# Changing an antibody Fv against a BolA family transcriptional regulator

The target was a BolA family transcriptional regulator from Alphaproteobacteria.

Target sequence: MLKAQRIEEALKKVFQESSIDIVNDSEAHRGHAGYTDGETHFKVSIKSSKFSGMSRLQKHRCVHEALGPKLLSEIHALELQLTED

Starting Fv, numbered sequentially along each chain: VH: QVQLVESGGGVVRPGRSLRLSCAASGFTFSSYDMNWVRQAPGKGLEWVAYIKYDGSEKYYRDSVKGRFTISRDDSKNTLYLQMNSLRTEDTAVYYCARLFVISDDSGHRAYIMQVWGLGTTVTVSS VL: DIVMTQSPLSLSVTPGEPASISCRSSQSIDSDDSITGVDWYLQKPGHSPQLLIYLTSLRASGVPDRFSGSGSGTEYTLKISRVEAEDVGVYYCMQQHGNRFTFGQGTKLEIK

Here is the predicted structure of the unmutated complex.
């Protein structure tokens, strides 16, 4: 299963009825030294009422909790766009 | 298995140079930002230098700026620290660390040192 | 520059009992302009540091749930609910600001 699908499944369990968009951004971060892991950099956009009253850091922690440490250990970078509905 | 192995440490007199290497294996080295962190004998951890995955950004602690140069050779999966004009206060175990990068669309960034190397010892003494 | 001050610097704990380590920053680090928080590392005797907690409260992969982190503003805490023999080592808090990384001076945890 692709990491983008695993990310989406994990986020949907927590951010039900929310707008979730996931982009594999690994090609934009590719080094010049040959074959790359094509699943290292992800951009995740979430619009959710769950973010109400949260600081920027709290929103990031909420997403990291939803993904879990195992999935996070398998990617290199995570760019988040997290907005309240 | 993800691994980072440092080498190139040794005993040198003040004013001399050393080049440290950090050999990476088990992951796509060219995709990762990296740090050097050091630890003086009996002391705590101290950040030394940062390099972006593409080499376009480098940052140094003030006390080494102008003397140390971080670099990378992605074809050899190796991170380097060139240490010039060494001083006794540079005596430490030097670790490399692989970073996980967190960012947002407003330009905020956080770097998490997830994987650490084994360390290599540098001793600068008369 | 931000200074991170840990207390206590040394801690001796009976196995099975809780432990708490504090880290105070010279400036608030969880402002609206930040997504960093505080990270915690353990260096076991003779080993490299390992990540325990990042973004103040998130456990790294493989870290037991007896470890927890909390805090905001200038005050941050690492707690171990039941200390085990394998928890021996030196604990460091760390923050990042302005493209710089700053560690606390460390807290040595020993078993009594």
């Amino acid at each position: 299963m692709l990491k983008a699908q695993r990310i989406e499944e994990a986020l949907k369990k927590v951010f039900q009825e929310s707008s979730i968009d996931i982009v594999n951004d690994s090609e934009a971060h590719r080094g010049h030294a040959g074959y790359t892991d094509g699943e290292t950099h992800f951009k995740v956009s979430i619009k959710s009422s769950k973010f109400s009253g949260m600081s920027r850091l709290q929103k990031h922690r909420c997403v990291h909790e939803a993904l879990g440490p195992k999935l996070l250990s398998e990617i290199h970078a995570l760019e988040l766009q997290l907005t309240e509905d | 298995q993800v691994q980072l192995v440092e080498s190139g440490g040794g005993v040198v007199r003040p004013g001399r140079s050393l080049r440290l290497s950090c050999a990476a294996s088990g992951f796509t080295f060219s995709s990762y930002d990296m740090n050097w962190v050091r630890q003086a004998p009996g002391k705590g951890l101290e950040w030394v230098a940062y390099i972006k995955y593409d080499g376009s950004e480098k940052y140094y602690r003030d006390s080494v700026k102008g003397r140390f140069t971080i670099s990378r050779d992605d074809s050899k999966n190796t991170l380097y620290l060139q240490m010039n004009s060494l001083r006794t206060e540079d005596t430490a175990v030097y670790y490399c660390a692989r970073l996980f990068v967190i960012s947002d669309d407003s330009g905020h960034r956080a770097y998490i040192m997830q994987v650490w190397g084994l360390g290599t010892t540098v001793t600068v003494s008369s | 520059d931000i200074v991170m001050t840990q207390s206590p610097l040394s801690l001796s704990v009976t196995p099975g009992e809780p432990a708490s380590i504090s880290c105070r920053s010279s400036q608030s680090i969880d402002s609206d302009d930040s997504i960093t928080g505080v990270d915690w590392y353990l260096q076991k005797p003779g080993h490299s540091p390992q990540l325990l907690i990042y973004l103040t409260s998130l456990r790294a992969s493989g870290v037991p749930d007896r470890f927890s982190g909390s805090g905001s503003g200038t005050e941050y805490t690492l707690k171990i609910s039941r200390v085990e023999a394998e928890d021996v080592g030196v604990y460091y808090c760390m923050q990042q600001h302005g493209n710089r990384f700053t560690f606390g001076q460390g807290t040595k945890l020993e078993i009594k």

All structures and binding effects were predicted from modelled interfaces, not measured.

(1) The first mutant combined VH V101P, VH S103Y and VL L58I, and its predicted classification was strongly affinity-reducing. In the starting design, VH Val101 had paired backbone to backbone with target His76 and Leu78, and VH Ser103 with target Leu78 and Leu80. VL Leu58 had rested against target Arg61, His64 and Glu65. The mutant could not be placed reliably on the target, so its contacts were unknown. Proline lacks a backbone amide hydrogen and may have broken the pairing, but no change was tested alone. The starting design remained the running best.

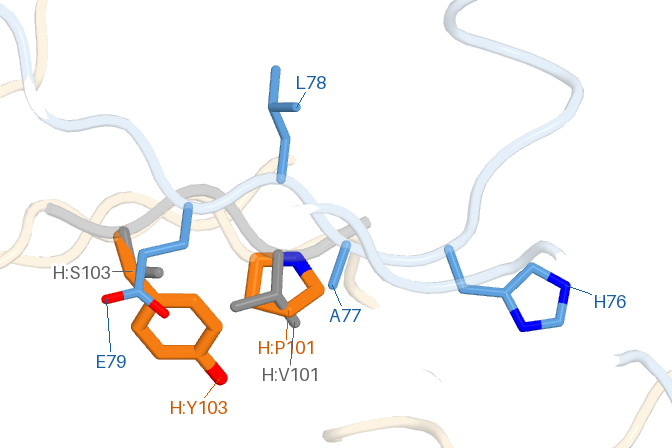
VH S103Y and V101P are shown near target His76, Ala77, Leu78 and Glu79, with old side chains gray, new ones orange and target residues blue. The close-ups each come from a single predicted structure, whose polar contacts are dashed; the text follows the consensus of the predictions, so the two can differ.

(2) In the modelled complex, the VH I102T mutant bound more favorably than the running best. Isoleucine at this CDR-H3 position had simply leaned on target His64. Threonine kept that contact and hydrogen-bonded to target His60 and His64. Elsewhere, VH Ser31, Asp33 and Phe100 gained packing, while VH Asp105 and VL Tyr54 lost hydrogen bonds. Threonine is smaller as well as more polar, so the benefit may have come from an easier fit beside the histidines and not necessarily from the new bonds. The change was carried forward.

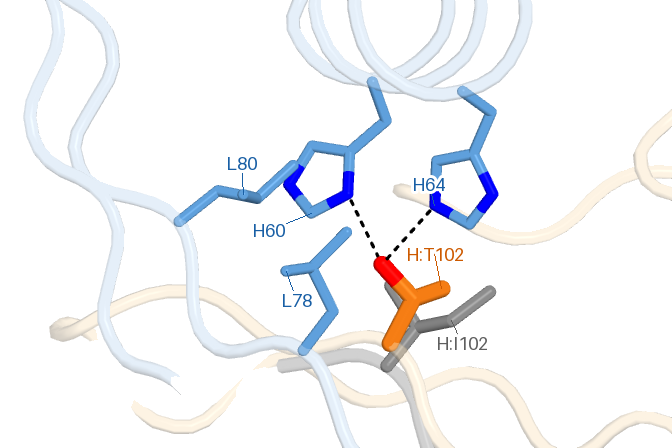
VH I102T is shown with target His60, His64, Leu78 and Leu80.

(3) The VH R98S mutant was predicted to bind about as well as the running best. The CDR-H3 arginine had only grazed target Ser73, and serine made no lasting contact. VH Ser31 traded packing against target Thr40 for a backbone hydrogen bond with target His41, and VH Asp33 lost its packing against target His76. The long, charged side chain apparently added little to binding. The change was not kept.

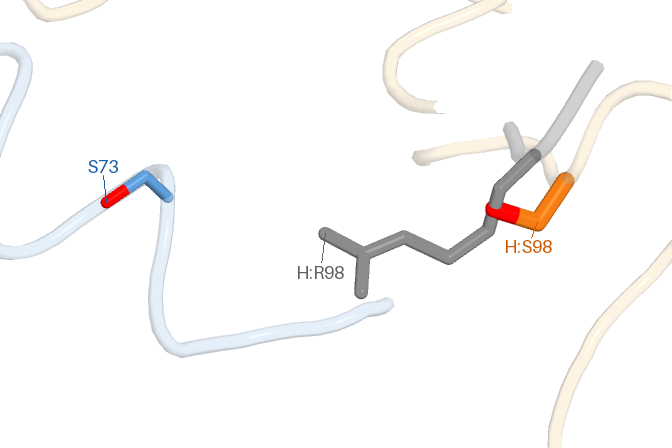
VH R98S is shown with target Ser73.

(4) With VH S106G, the binder was expected to rank alongside the running best. Serine had brushed target Arg56, whereas glycine had no steady partner, and the other contacts stayed as they were. Removing a side chain that hardly reaches the target often costs little, as it seemed to here in CDR-H3. Serine was retained.

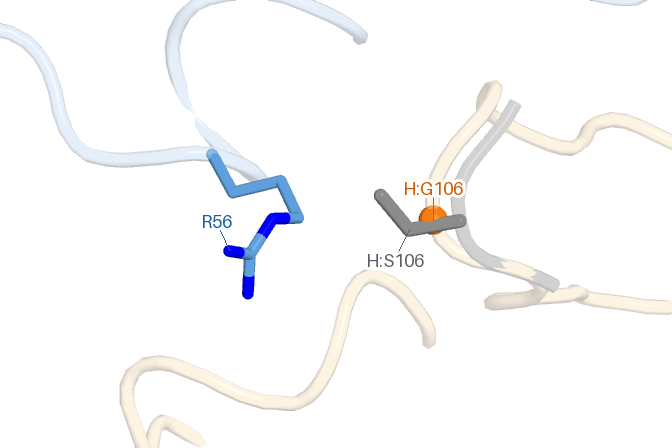
VH S106G is shown with target Arg56.

(5) When VH D105G was assessed, the modelled binder performed like the running best. Aspartate had lain against target Gln81, while glycine only skimmed target Glu79, Leu80 and Gln81. Nearby, VH His108 switched from packing against target Arg56 to hydrogen bonding with it. The acidic side chain appeared dispensable beside this strand, but removing it brought no gain, so it stayed.

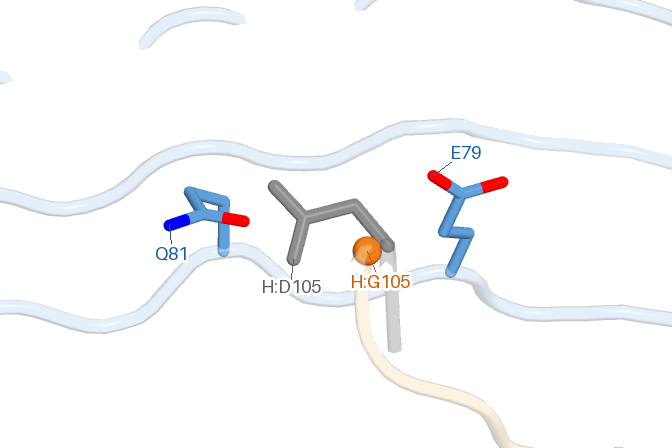
VH D105G is shown with target Glu79 and Gln81.

(6) The CDR-L1 change VL D33Q left predicted binding as it was. Aspartate had made only glancing contact with target Arg56, and glutamine made none that persisted. An acid near an arginine can look important, but this pair had formed no salt bridge, which may explain why the charge was not missed. The change was set aside.

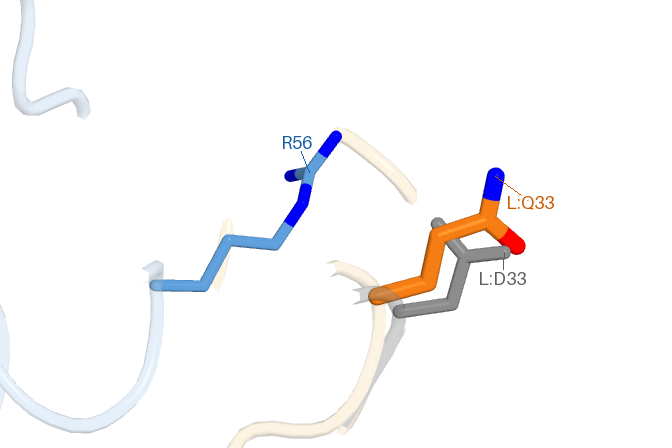
VL D33Q is shown with target Arg56.

(7) The VL G37N mutant was classified by prediction as affinity-reducing. Glycine in CDR-L1 had scarcely reached target Leu57, and asparagine packed against it, so the contacts alone did not explain the loss. Glycine fits tight spaces and adopts backbone angles that strain most other residues, and either property could have mattered. The running best kept its glycine.

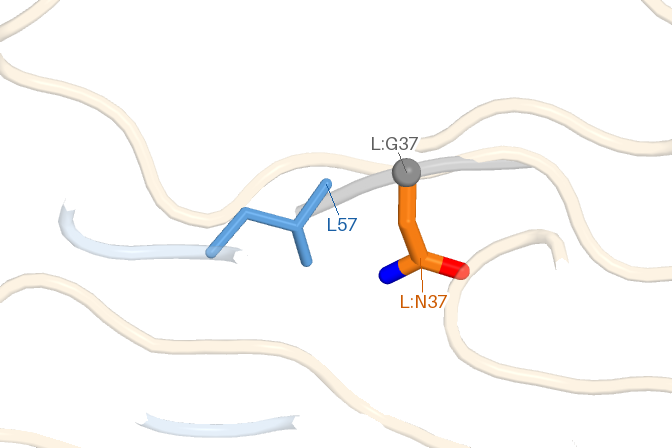
VL G37N is shown with target Leu57.

(8) In the computed complex, the VL T56D mutant bound more favorably than the running best. Threonine in CDR-L2 had hardly touched target Arg61, whereas aspartate formed a salt bridge with it. This helical arginine was already flanked by VL Leu55 and Leu58, so the change added a complementary charge beside existing packing. That probably outweighed the loss of a backbone hydrogen bond between VH Ser31 and target His76, and of packing between VH Phe100 and target Ala77. The change joined VH I102T in the running best.

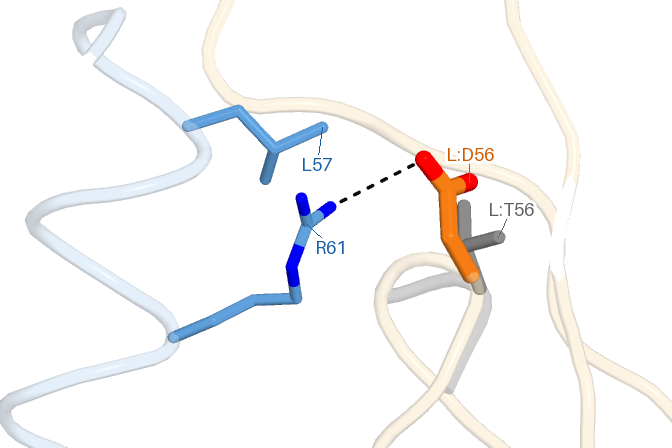
VL T56D is shown with target Leu57 and Arg61.

(9) The VH D33N mutant was predicted to bind the target worse. The CDR-H1 aspartate had held target His76 through packing and through backbone and side-chain hydrogen bonds, but asparagine barely reached it. VH Ser31 also lost its packing against target Thr40, and VH Arg98 its hydrogen bond to the backbone of target Ser73. Because aspartate and asparagine are nearly the same size, the result suggested a role for the negative charge. Aspartate was retained.

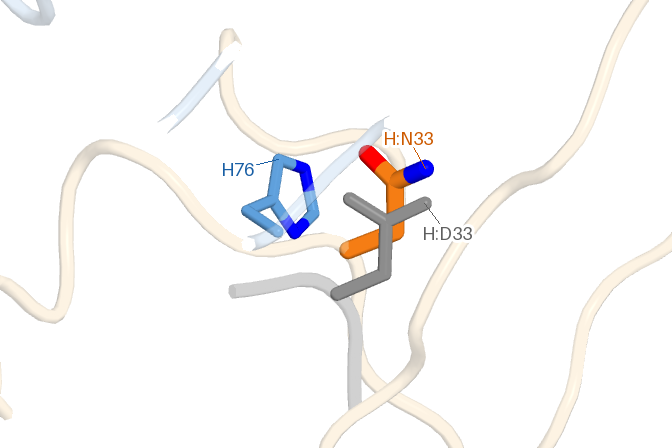
VH D33N is shown with target His76.

(10) With VH S31Y, S103K and D105Y together, the binder was expected to rank below the running best. All three positions kept their earlier contacts and added more. VH Tyr31 reached target His41 and the backbone of target Asp37, VH Lys103 lay against target Glu79, and VH Tyr105 paired with the backbone of target Leu80. VH Asp33, however, lost its backbone hydrogen bond with target His76. The contacts did not clearly explain the decline, and no single change could be blamed. None was kept.

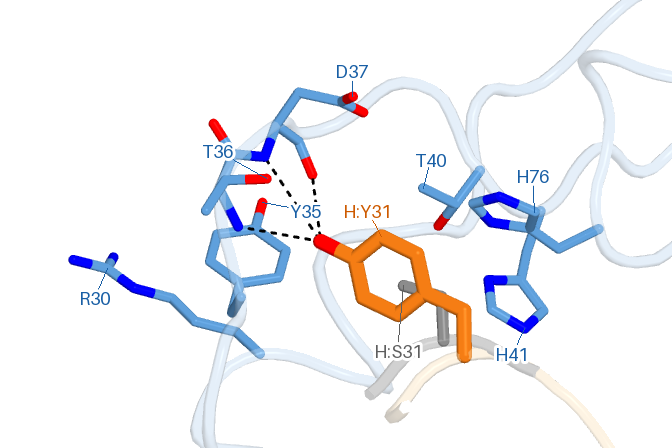
VH S31Y is shown with nearby target residues, including Asp37, Thr40, His41 and His76.

(11) When VH T102V was assessed, predicted binding matched that of the running best. Valine resembles threonine in shape but has no hydroxyl, and it gave up the hydrogen bonds to target His60 and His64 for faint contact. Other contacts shifted both ways, including a new hydrogen bond from VH Thr28 to target Asp37. Read alongside mutant 2, this suggested that being smaller than isoleucine mattered more than the hydroxyl, although gains elsewhere may have compensated. Threonine stayed.

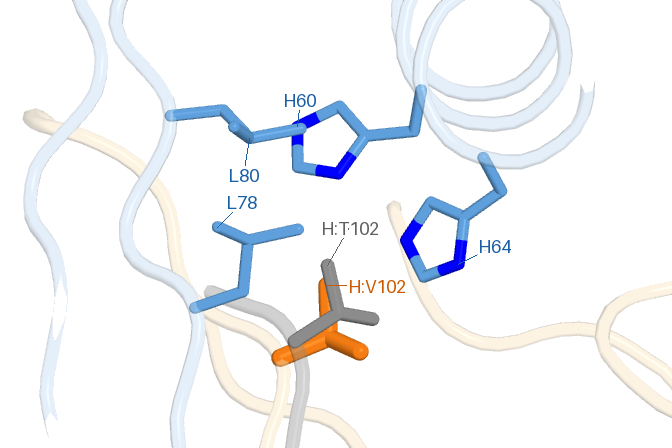
VH T102V is shown with target His60, His64, Leu78 and Leu80.

(12) The CDR-H2 change VH Y53Q left computed binding essentially unchanged. Tyrosine had only brushed target His41 in the running best. Glutamine settled against target His29 and hydrogen-bonded to its backbone. A flexible polar side chain gives up motion and bound water to make such a bond, which may have cancelled the benefit. The change was not carried forward.

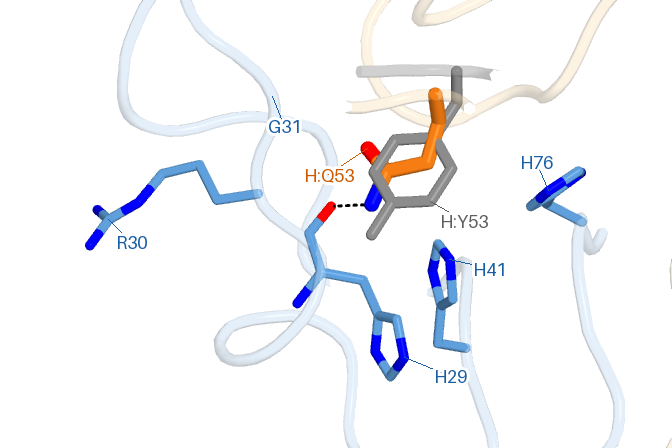
VH Y53Q is shown with target His29, Arg30, Gly31, His41 and His76.

(13) For the VH F100S mutant, the predicted classification was affinity-neutral. The CDR-H3 phenylalanine had nestled among target His64, Leu72, Ile75, His76 and Leu78, while serine merely skimmed target Ile75 and His76. VH Ser31 regained its backbone hydrogen bond with target His76, but the contacts did not readily explain why losing so much packing was tolerated. Phenylalanine was retained.

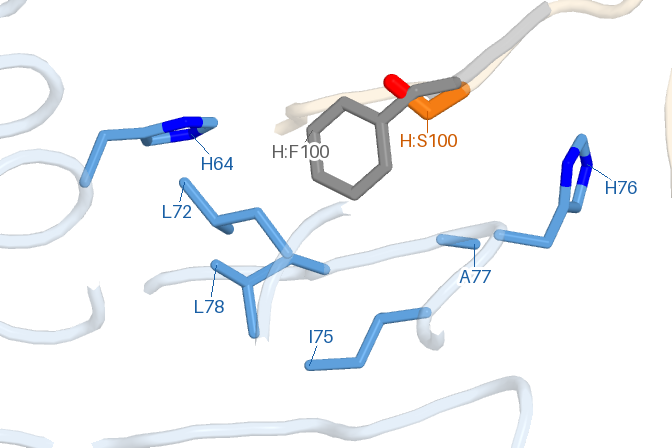
VH F100S is shown with target His64, Leu72, Ile75, His76, Ala77 and Leu78.

(14) In the modelled complex, the mutant carrying VH T28H, Y32H and S103W bound as favorably as the running best. VH His28 engaged target Thr36 and Asp37, on a loop that threonine had hardly reached. VH Trp103 kept the backbone pairing and spread over target Ala77, Leu78 and Glu79. On the other hand, VH His32 kept target His76 but lost target Ile75, and VH Asp33 lost its hydrogen bonds to target His76. Gains and losses may have balanced, and the set was dropped.

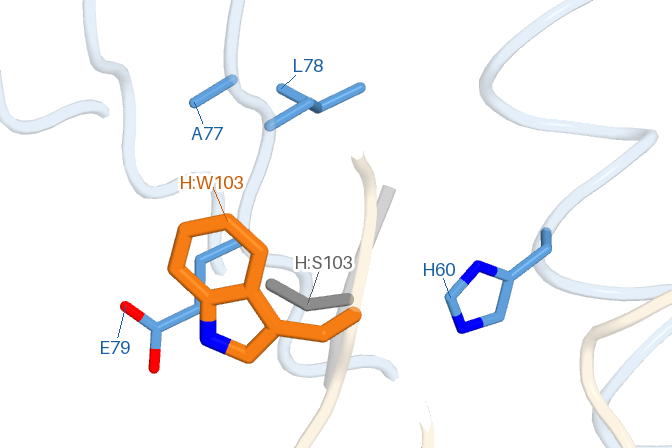
VH S103W is shown with target His60, Ala77, Leu78 and Glu79.

(15) The VH S31D mutant was predicted to bind about as well as the running best. Serine had rested against target Thr40. Aspartate added a salt bridge with target Arg30, hydrogen bonds with target Thr40 and His76, and packing against target His41. These extra contacts brought no evident benefit, perhaps because stripping water from the charged group cost as much as they returned. Serine stayed.

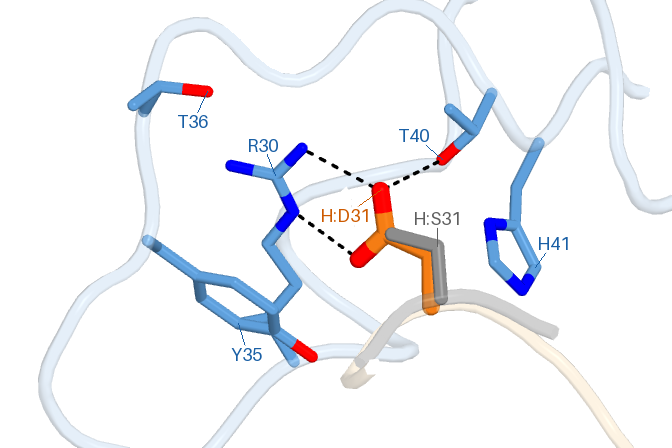
VH S31D is shown with target Arg30, Tyr35, Thr36, Thr40 and His41.

(16) With VH Y32L, VH Y53E and VL R100T, the binder was expected to rank above the running best. VH Glu53 hydrogen-bonded to target His29 and His41 and packed against the former, where tyrosine had made only slight contact with the latter. VH Leu32 kept target His76 but lost target Ile75, and VL position 100 had no steady target contact before or after. VH Asp33 lost its hydrogen bonds to target His76, so those were not essential in this setting. A carboxylate accepting bonds from histidines was a plausible source of the gain, but no mutant isolated it. All three changes were carried forward.

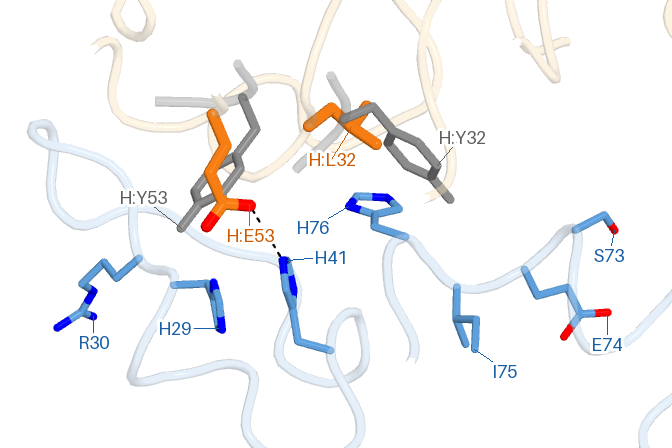
VH Y53E and Y32L are shown with nearby target residues, including His29, His41, Ile75 and His76.

(17) When VL I35V was assessed, the modelled binder performed like the running best. Valine sat against target Arg56 and His60 just as isoleucine had, suggesting that the extra carbon was unnecessary at this CDR-L1 position. VH Asp104 gained packing against target Arg56, and VH Asp105 a backbone pairing with target Leu80, without a net benefit. Isoleucine was retained.

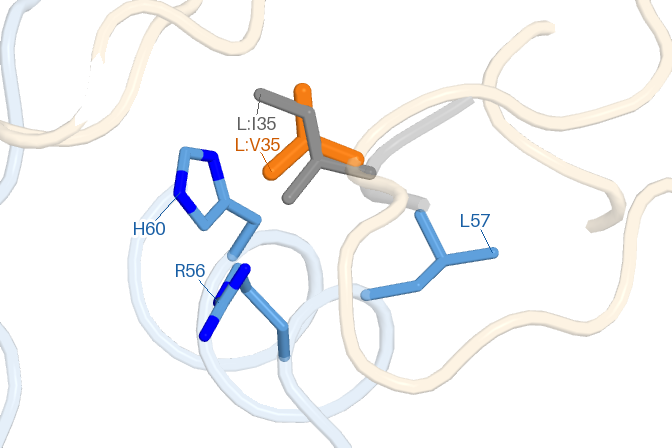
VL I35V is shown with target Arg56, Leu57 and His60.

(18) The CDR-L2 change VL L58R weakened predicted binding. Leucine had covered target Arg61, His64 and Glu65 along one face of a helix. Arginine kept the other contacts but lost target His64, and VH His108 lost a hydrogen bond to target Arg56. Poorer packing and a positive charge beside target Arg61 may both have contributed. The change was discarded.

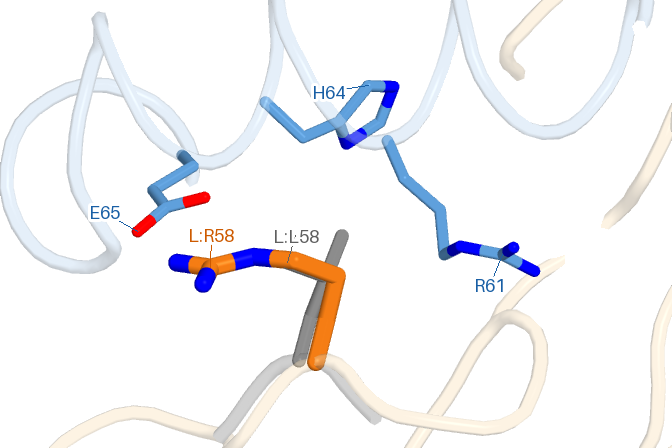
VL L58R is shown with target Arg61, His64 and Glu65.

The best design overall was mutant 16, which carried VH Y32L, Y53E and I102T with VL T56D and R100T. It was predicted to bind far better than the starting Fv, and its interface was modelled with confidence.

Final Fv: VH: QVQLVESGGGVVRPGRSLRLSCAASGFTFSSLDMNWVRQAPGKGLEWVAYIKEDGSEKYYRDSVKGRFTISRDDSKNTLYLQMNSLRTEDTAVYYCARLFVTSDDSGHRAYIMQVWGLGTTVTVSS VL: DIVMTQSPLSLSVTPGEPASISCRSSQSIDSDDSITGVDWYLQKPGHSPQLLIYLDSLRASGVPDRFSGSGSGTEYTLKISRVEAEDVGVYYCMQQHGNTFTFGQGTKLEIK

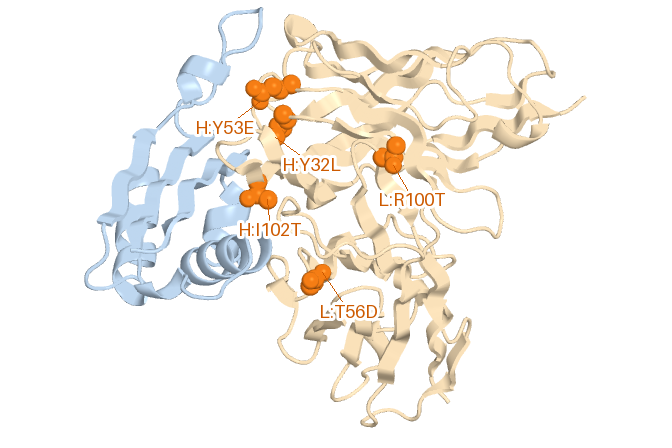
The whole final complex is shown with the target pale blue, the binder pale orange and the side chains that differ from the start as orange spheres.

The predictions favored a binder whose CDR-H3 paired with the target's strand, through the backbones of VH Val101 and Ser103 and of target His76, Leu78 and Leu80. Between these anchors, VH position 102 preferred a compact threonine or valine beside target His60 and His64. VH Asp104 supplied a salt bridge to target Arg56, though it was never varied, and VH Phe100 packed broadly yet was replaceable by serine.

Along the target's helix, the predictions favored an acid at VL position 56 facing target Arg61, leucine at VL 58, and isoleucine or valine at VL 35. Near target His29, His41 and His76, they favored aspartate over asparagine at VH 33, and glutamate at VH 53 as part of a set with VH Leu32 and VL Thr100.

They argued against arginine at VL 58, asparagine in place of VL Gly37, and the bulky combination of VH Tyr31, Lys103 and Tyr105. Proline at VH 101 was also suspect, although it was tried only with other changes. Extra contacts alone were an unreliable guide to better predicted binding.